The target is a flavin reductase like domain-containing protein from Gammaproteobacteria: MTTEIFKQALGRFATGVCVVNFLDGDVAEGVTISAFSSLSLAPQKVLFCLGNQGKSQQRFQQVDRFSISILTAEQTVLAYQFAGESRDGIESQLMTVDGLPAVRDALAVLVCAKGASYPEGDHDIVIGDVQQIVLGDSQKAPLLYYRSTMSEGPIYET

The starting design is a 72-residue minibinder: GLFHFDGPEDIDRVEQLIKQAKSVLDYMRQQKEGDGDGNFDLEFNSAEEKDLLKVLAELERALEELRRRRRQ

Backbone model:
Amino acid sequence: MTTEIFKQALGRFATGVCVVNFLDGDVAEGVTISAFSSLSLAPQKVLFCLGNQGKSQQRFQQVDRFSISILTAEQTVLAYQFAGESRDGIESQLMTVDGLPAVRDALAVLVCAKGASYPEGDHDIVIGDVQQIVLGDSQKAPLLYYRSTMSEGPIYET
Amino acid sequence: GLFHFDGPEDIDRVEQLIKQAKSVLDYMRQQKEGDGDGNFDLEFNSAEEKDLLKVLAELERALEELRRRRRQ
Repeated sequence: MTTEIFKQALGRFATGVCVVNFLDGDVAEGVTISAFSSLSLAPQKVLFCLGNQGKSQQRFQQVDRFSISILTAEQTVLAYQFAGESRDGIESQLMTVDGLPAVRDALAVLVCAKGASYPEGDHDIVIGDVQQIVLGDSQKAPLLYYRSTMSEGPIYET
Repeated sequence: GLFHFDGPEDIDRVEQLIKQAKSVLDYMRQQKEGDGDGNFDLEFNSAEEKDLLKVLAELERALEELRRRRRQ
């Protein structure tokens, strides 16, 4: 079973795109994630999968709180910035929610306490205990990730 | 498309997005030389660059259109 076939199969599972933001010391940092899921309603929990072979895990190791921002299609460049190391111009695209960096004008922001982490191969499953939710403009199109391509998702009338 | 711009007042925003996209492209090209760990779940290095090049082209076309409308 090749890695390419595995990636092709998983790419057919369309997802949204999130940014997990946190403080690395006093510096706002973040990582772009497509492997996000709801987990529990009572208590309210989510999870995401964080690569554990690189810089993101090192920066995230001492973090006790983070935000998760669900992105709009207009935030595609920011998604690529937090997928890598480019940080030019991000300050005006972030806001502060309960002392944490988060993406300004996202579809939604979840403020989380960091829960348990479970190593599983080259990623950790990270639990987020949801502490606060900020809803954004529901009339904005979501950013979708499908077959390795970011695209504008559908807009629904209320 | 990914972006919806209303008129010439958006020119500075589009210019900034173009700058940011080019900075990401530069970074992606540097990473291919020796670091393939990636932060994106299920990474597709060449596909990601191609996708961002399409985004950049969309932004550049939008900028040209907005500048043309401003001159009128």

The binder's two helices lie against the target helix that carries Val77, Tyr80 and Gln81. Its N-terminal loop reaches target Glu74, Thr76 and Glu152, while the long loop between its helices meets target strand residues including Val31, Thr32 and Tyr145. All structures and binding changes here are computed predictions, unconfirmed by measurement. Each design is made from, and compared with, the working design, meaning the best one so far.

## Design 1: V14P/K22R

Binder Val14 and Lys22 sit in helix 1, and neither keeps a contact with the target. Replacing them is predicted to diminish binding sharply, and no reliable bound arrangement emerges. Proline lacks the backbone NH that a helix needs, so it may distort helix 1 just ahead of its binding face, though K22R could also contribute.

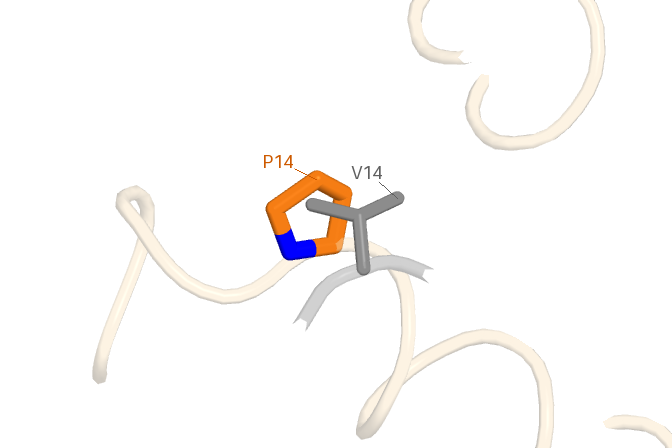
V14P, with the old side chain in gray and the new one in orange; target residues, blue in other close-ups, are too distant to appear. Here and below, any dashes link polar atoms that lie close in one sampled model; the text goes by what most predictions agree on, which may be fewer bonds.

## Design 2: L2I/R13K

Binder Leu2, in the N-terminal loop, rests on target Thr76 and Ser151, and Arg13 in helix 1 grazes target Glu74. The pair is predicted to diminish binding greatly. The binder cannot be placed with confidence, so there are no new contacts to explain the loss. Both substitutions preserve chemical class, which suggests that shape or reach matters at one or both positions.

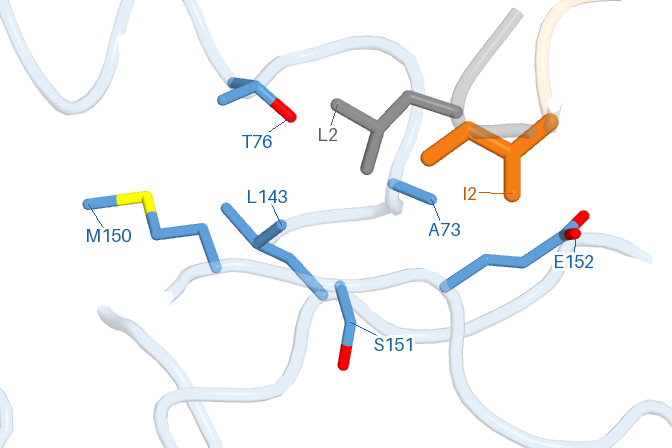
L2I near target Thr76, Ser151 and Glu152.

## Design 3: V24K/A47S

In binder helix 1, Val24 sits against target Tyr80 and Gln81, while Ala47 in helix 2 lightly touches target Ser148. These substitutions are predicted to diminish binding severely, leaving no dependable model of the complex. V24K is the likelier cause, since it puts a long, charged side chain where a compact hydrophobic one meets an aromatic ring.

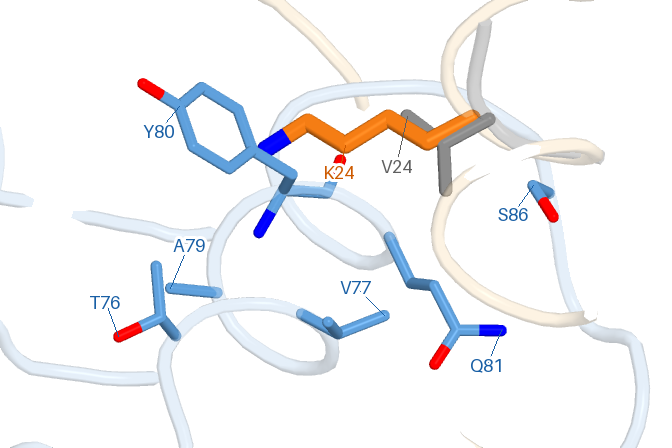
V24K beside target Val77, Tyr80 and Gln81.

## Design 4: L17Y/S23N/D37T/F44E

On binder helix 1, Leu17 covers target Val77 and Ser23 hydrogen-bonds to target Ser86 and Asp88. In the connecting loop, Asp37 brushes target Gly54 and Lys55, and Phe44 brushes target Tyr145. Changing all four is predicted to diminish binding by a wide margin. The binder's position becomes uncertain. Tyrosine may be too bulky against target Val77, but the four effects cannot be separated.

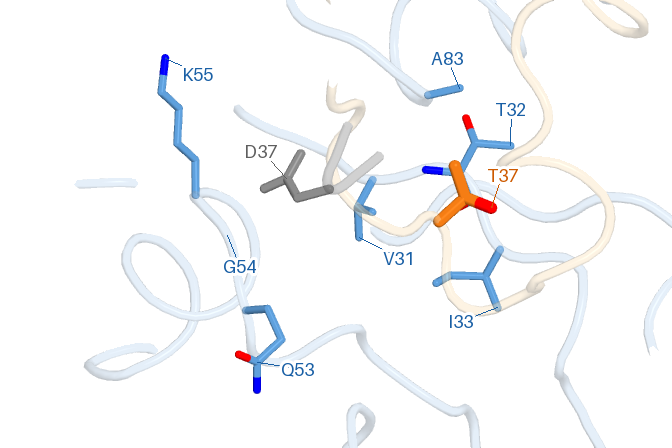
D37T with target Gln53, Gly54 and Lys55.

## Design 5: F40D/F44L

Both phenylalanines belong to the binder's connecting loop. Phe40 lies against target Thr32, Tyr145 and Met150, whereas Phe44 only grazes target Tyr145. This pair is predicted to boost binding, and it becomes the working design.

The binder shifts, with Asp40 lightly touching target Gly51 and His123, and Leu44 lightly touching target Ala83 and Tyr145. Binder Gln20 loses its hydrogen bond to target Gln81. These contacts do not explain the gain, although the loop may settle more easily without two large rings.

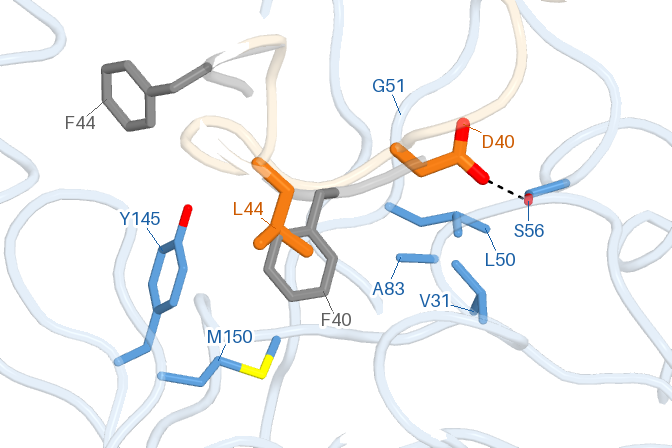
F40D/F44L among target Gly51, Ala83, Tyr145 and Met150.

## Design 6: H4N/N39F/D40F/L44P

Binder His4 hydrogen-bonds to target Glu152 and, through its backbone, to target Glu74. In the connecting loop, Asn39 currently has no lasting partner, and Asp40 and Leu44 make the light contacts just described. The combination is predicted to diminish binding strongly.

The binder moves again. Its Asn4 keeps the backbone bond but loses target Glu152, Phe39 meets target Leu10, Phe40 skims target Thr32, Ile33 and Ser34, and Pro44 loses contact. The missing hydrogen bond and a bulkier, stiffer loop are both plausible causes.

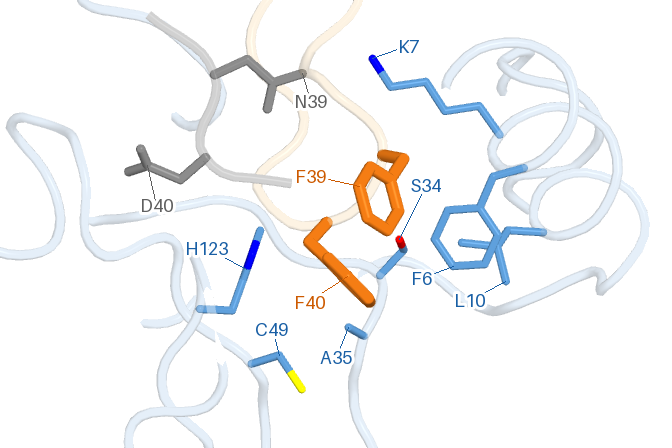
N39F/D40F near target Leu10, Ser34 and His123.

## Design 7: D37Y/L59V

Binder Asp37, in the connecting loop, just reaches target Gln53, Gly54 and Lys55, and Leu59 in helix 2 just reaches target Val77. Together the substitutions are predicted to diminish binding steeply, with no trustworthy placement of the binder. Such faint contacts explain little. Valine's lower helix propensity or a change in loop shape might be responsible.

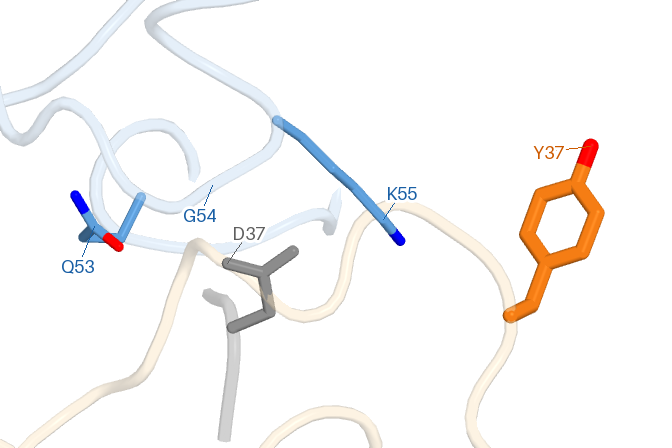
D37Y alongside target Gln53, Gly54 and Lys55.

## Design 8: D41Q/L44M/E48I/D51A

In the binder's connecting loop, Asp41 has no regular contact and Leu44 grazes target Ala83 and Tyr145. In helix 2, Glu48 and Asp51 both lean on target Tyr80. Asp51 also touches target Thr149 and hydrogen-bonds to target Tyr80 and the Met150 backbone. This set is predicted to diminish binding greatly.

Binder Ile48 still rests on target Tyr80, but Gln41, Met44 and Ala51 make only glancing contacts. Losing the Asp51 hydrogen bonds probably matters, and a new salt bridge from binder Arg13 to target Glu74 does not rescue the design.

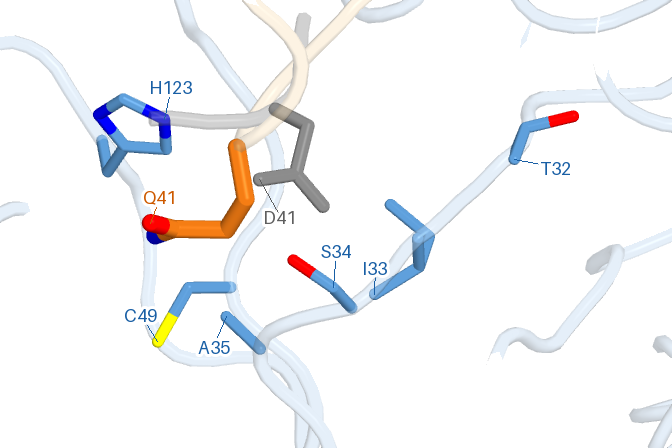
D41Q near target Ile33, Cys49 and His123.

## Design 9: F3Y/E9Q/Q30E/D41N

Binder Phe3, in the N-terminal loop, lies against target Glu74. Binder Glu9 and Gln30 in helix 1, and Asp41 in the connecting loop, have no persistent contacts. The four substitutions are predicted to boost binding, and all join the working design.

Tyr3 now lies along target Glu74, Thr76 and Val77 and hydrogen-bonds to their backbone, while Asn41 hydrogen-bonds to target His123. Elsewhere, binder Leu42 gains packing against target Tyr145, and binder Glu43 forms a salt bridge with target Lys7. Tyrosine plausibly helps by adding a hydroxyl while keeping the ring, but the connecting loop may share the credit.

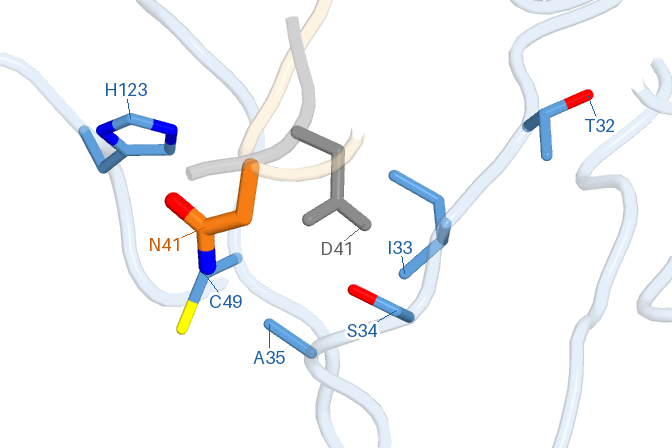
D41N with target Ile33, Cys49 and His123.

## Design 10: Q16S/N39S/D40M/D51R

Binder Gln16 in helix 1 skims target Asp88 and Gly89. In the connecting loop, Asn39 now bonds to the backbone of target Ala83, and Asp40 grazes target Gly51 and His123. Binder Asp51 bridges target Tyr80 and Met150. Replacing them is predicted to diminish binding heavily.

Ser39 bonds to target Ser34, and Arg51 to target Ser148 and Thr149. However, the bridge is gone, as are the hydrogen bonds from binder Glu48 to target Tyr145 and Ser148. The long, positive arginine may disrupt a network suited to a short carboxylate.

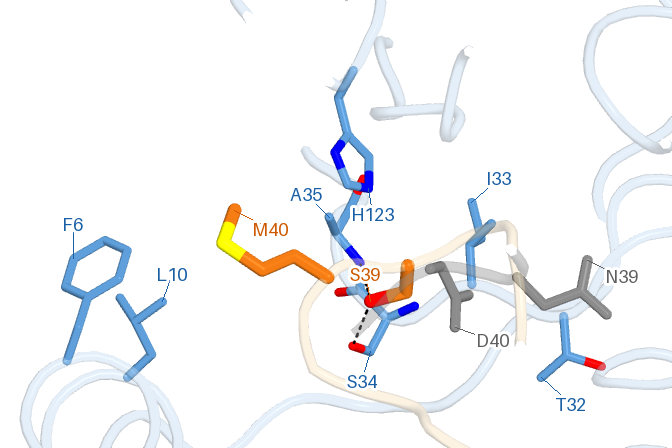
N39S/D40M among target Leu10, Ile33, Ser34 and His123.

## Design 11: H4G/L42I

Binder His4 bonds to target Glu74 and Glu152, and Leu42 in the connecting loop nestles against target Ala83 and Tyr145. The two substitutions are predicted to diminish binding sharply.

Ile42 still finds packing, on target Thr32, Ser34 and Tyr145, but Gly4 loses the hydrogen bonds. Its neighbors suffer too: Leu2 leaves target Thr76 and Ser151, and Tyr3 loses its bond to target Glu74. Glycine's flexibility may loosen the whole N-terminal loop.

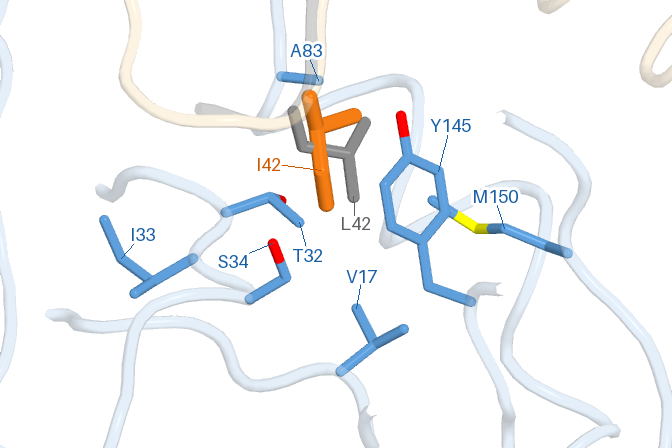
L42I amid target Thr32, Ser34, Ala83 and Tyr145.

## Design 12: D40L/A47L/E48D/V55A

Binder Glu48 in helix 2 rests on target Tyr80 and hydrogen-bonds to target Tyr145 and Ser148. The others touch lightly: Asp40 at target Gly51 and His123, Ala47 at target Ser148, and Val55 at target Thr76 and Val77. This group is predicted to diminish binding severely, and no convincing complex results. Aspartate may be too short to reach Glu48's partners, though any of the other changes could contribute.

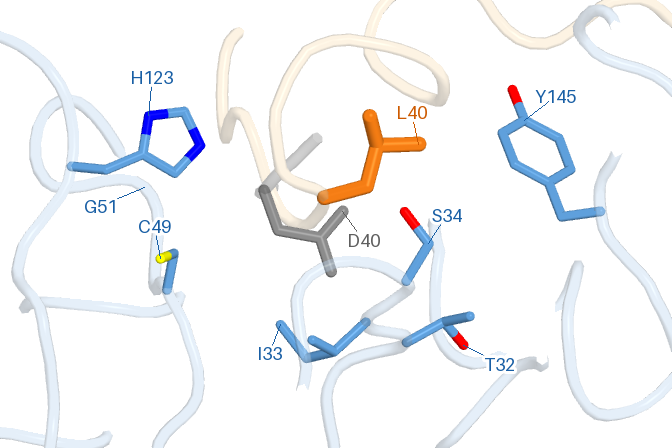
D40L near target Cys49, Gly51 and His123.

## Design 13: D6K/K19R/R29E/K54R

Binder Asp6 lies in the N-terminal loop, Lys19 and Arg29 in helix 1, and Lys54 in helix 2. None consistently touches the target. Swapping them is predicted to boost binding, so all four enter the working design.

Only Arg54 gains a partner, the backbone of target Met150, while binder Ser23 loses its bond to target Asp88. Arginine's guanidinium suits a backbone carbonyl and may reinforce the neighboring Asp51 contact. The altered surface charges could also help.

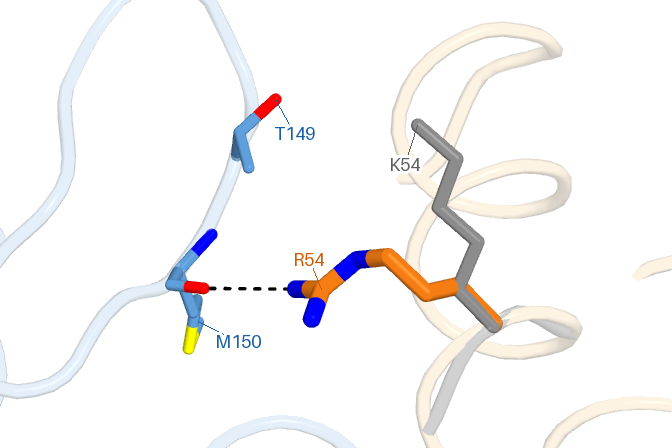
K54R beside target Thr149 and Met150.

## Design 14: Y3H/Y27S

Binder Tyr3 holds the backbone of target Glu74, Thr76 and Val77, and Tyr27 in helix 1 covers target Gly84 and Glu85. Replacing both tyrosines is predicted to diminish binding greatly.

His3 bonds to target Glu152 instead, binder Leu2 loses its packing, and binder His4 loses its backbone bond to target Glu74. Ser27 only brushes target Glu85 and Ser86. The smaller side chains probably lack tyrosine's reach and flat surface.

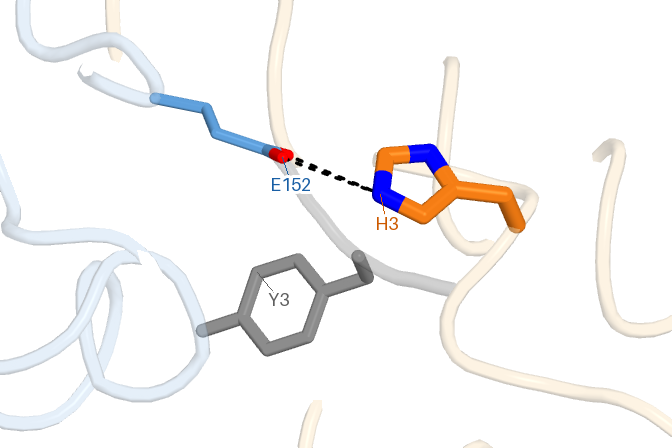
Y3H with target Glu152.

## Design 15: A21G/D51L

Binder Ala21 in helix 1 sits on target Val77, and Asp51 in helix 2 links target Tyr80 with the Met150 backbone. The pair is predicted to diminish binding by a large amount.

Gly21 scarcely reaches target Val77, and Leu51 touches target Met150 but cannot supply the carboxylate's hydrogen bonds. Both losses are plausible causes, and glycine may also destabilize helix 1.

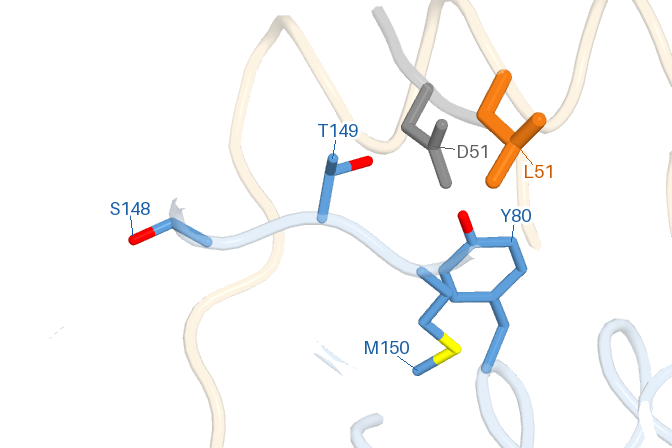
D51L near target Tyr80, Thr149 and Met150.

## Design 16: R19H/E43S/L44M/D51E

Binder Arg19 in helix 1 has no stable partner. In the connecting loop, Glu43 pairs with target Lys7, and Leu44 now rests on target Tyr80 and Ala83. Binder Asp51 retains its bridge. These substitutions are predicted to diminish binding strongly.

His19 gains a bond to target Asp88 and Met44 keeps the packing, but Ser43 loses the salt bridge. Glu51 merely grazes target Tyr80, Thr149 and Met150, and binder Arg54 loses its bond to the last of these. Glutamate keeps the charge, so position 51 appears sensitive to length as well.

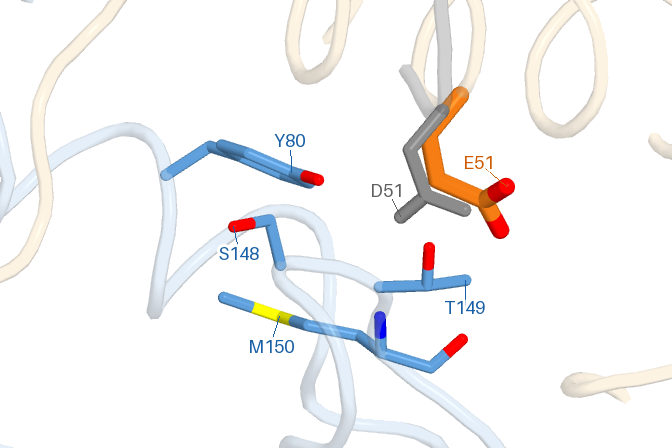
D51E beside target Tyr80, Thr149 and Met150.

## The final design

The best design overall combines designs 5, 9 and 13, giving F3Y/D6K/E9Q/K19R/R29E/Q30E/F40D/D41N/F44L/K54R. Together these are predicted to boost binding greatly over the start, with a confidently modelled interface.

Its sequence is: GLYHFKGPQDIDRVEQLIRQAKSVLDYMEEQKEGDGDGNDNLELNSAEEKDLLRVLAELERALEELRRRRRQ

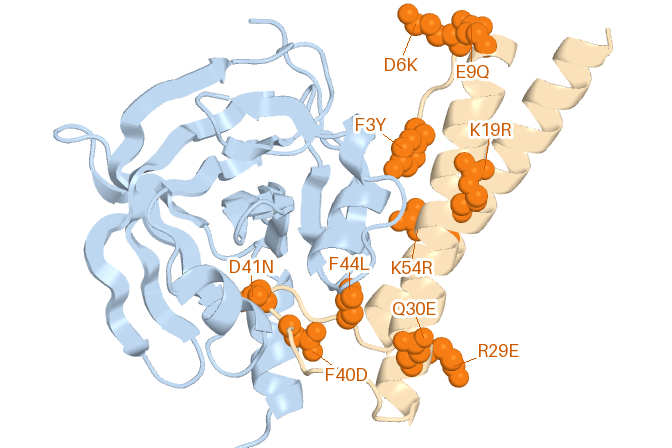
The final complex, with the target in pale blue, the binder in pale orange and side chains that differ from the start as orange spheres.

## What this target wants

Every design changes several residues, so preferences at single positions are inferences. The predictions favor nonpolar side chains over target Val77 and Tyr80, supplied by binder Leu17, Ala21, Val24 and Leu52. Beside that patch they favor polar groups of particular lengths: binder Glu48 for target Tyr145 and Ser148, Asp51 for target Tyr80 and the Met150 backbone, and Arg54 for the same backbone. Designs with Ala, Arg, Leu or Glu at position 51 all lose the aspartate's hydrogen bonds and fare far worse.

At the edges, the predictions favor binder Leu2, Tyr3 and His4 around target Glu74, Thr76 and Glu152, and the ring of binder Tyr27 over target Gly84 and Glu85. In the binder's connecting loop they favor Asp40 and Leu44 over the phenylalanine pair, along with Asn41, a hydrophobic Leu42 and an acidic Glu43 facing target Lys7. The loop's exact partners are less certain, since Asn41 ends up against target Val31, Ile33, Leu50 and Gly51 in the final model.

The predictions argue against proline or glycine within helix 1, a charge at binder position 24, smaller residues at positions 3 and 4, and giving up the Asp51 hydrogen bonds for new contacts elsewhere.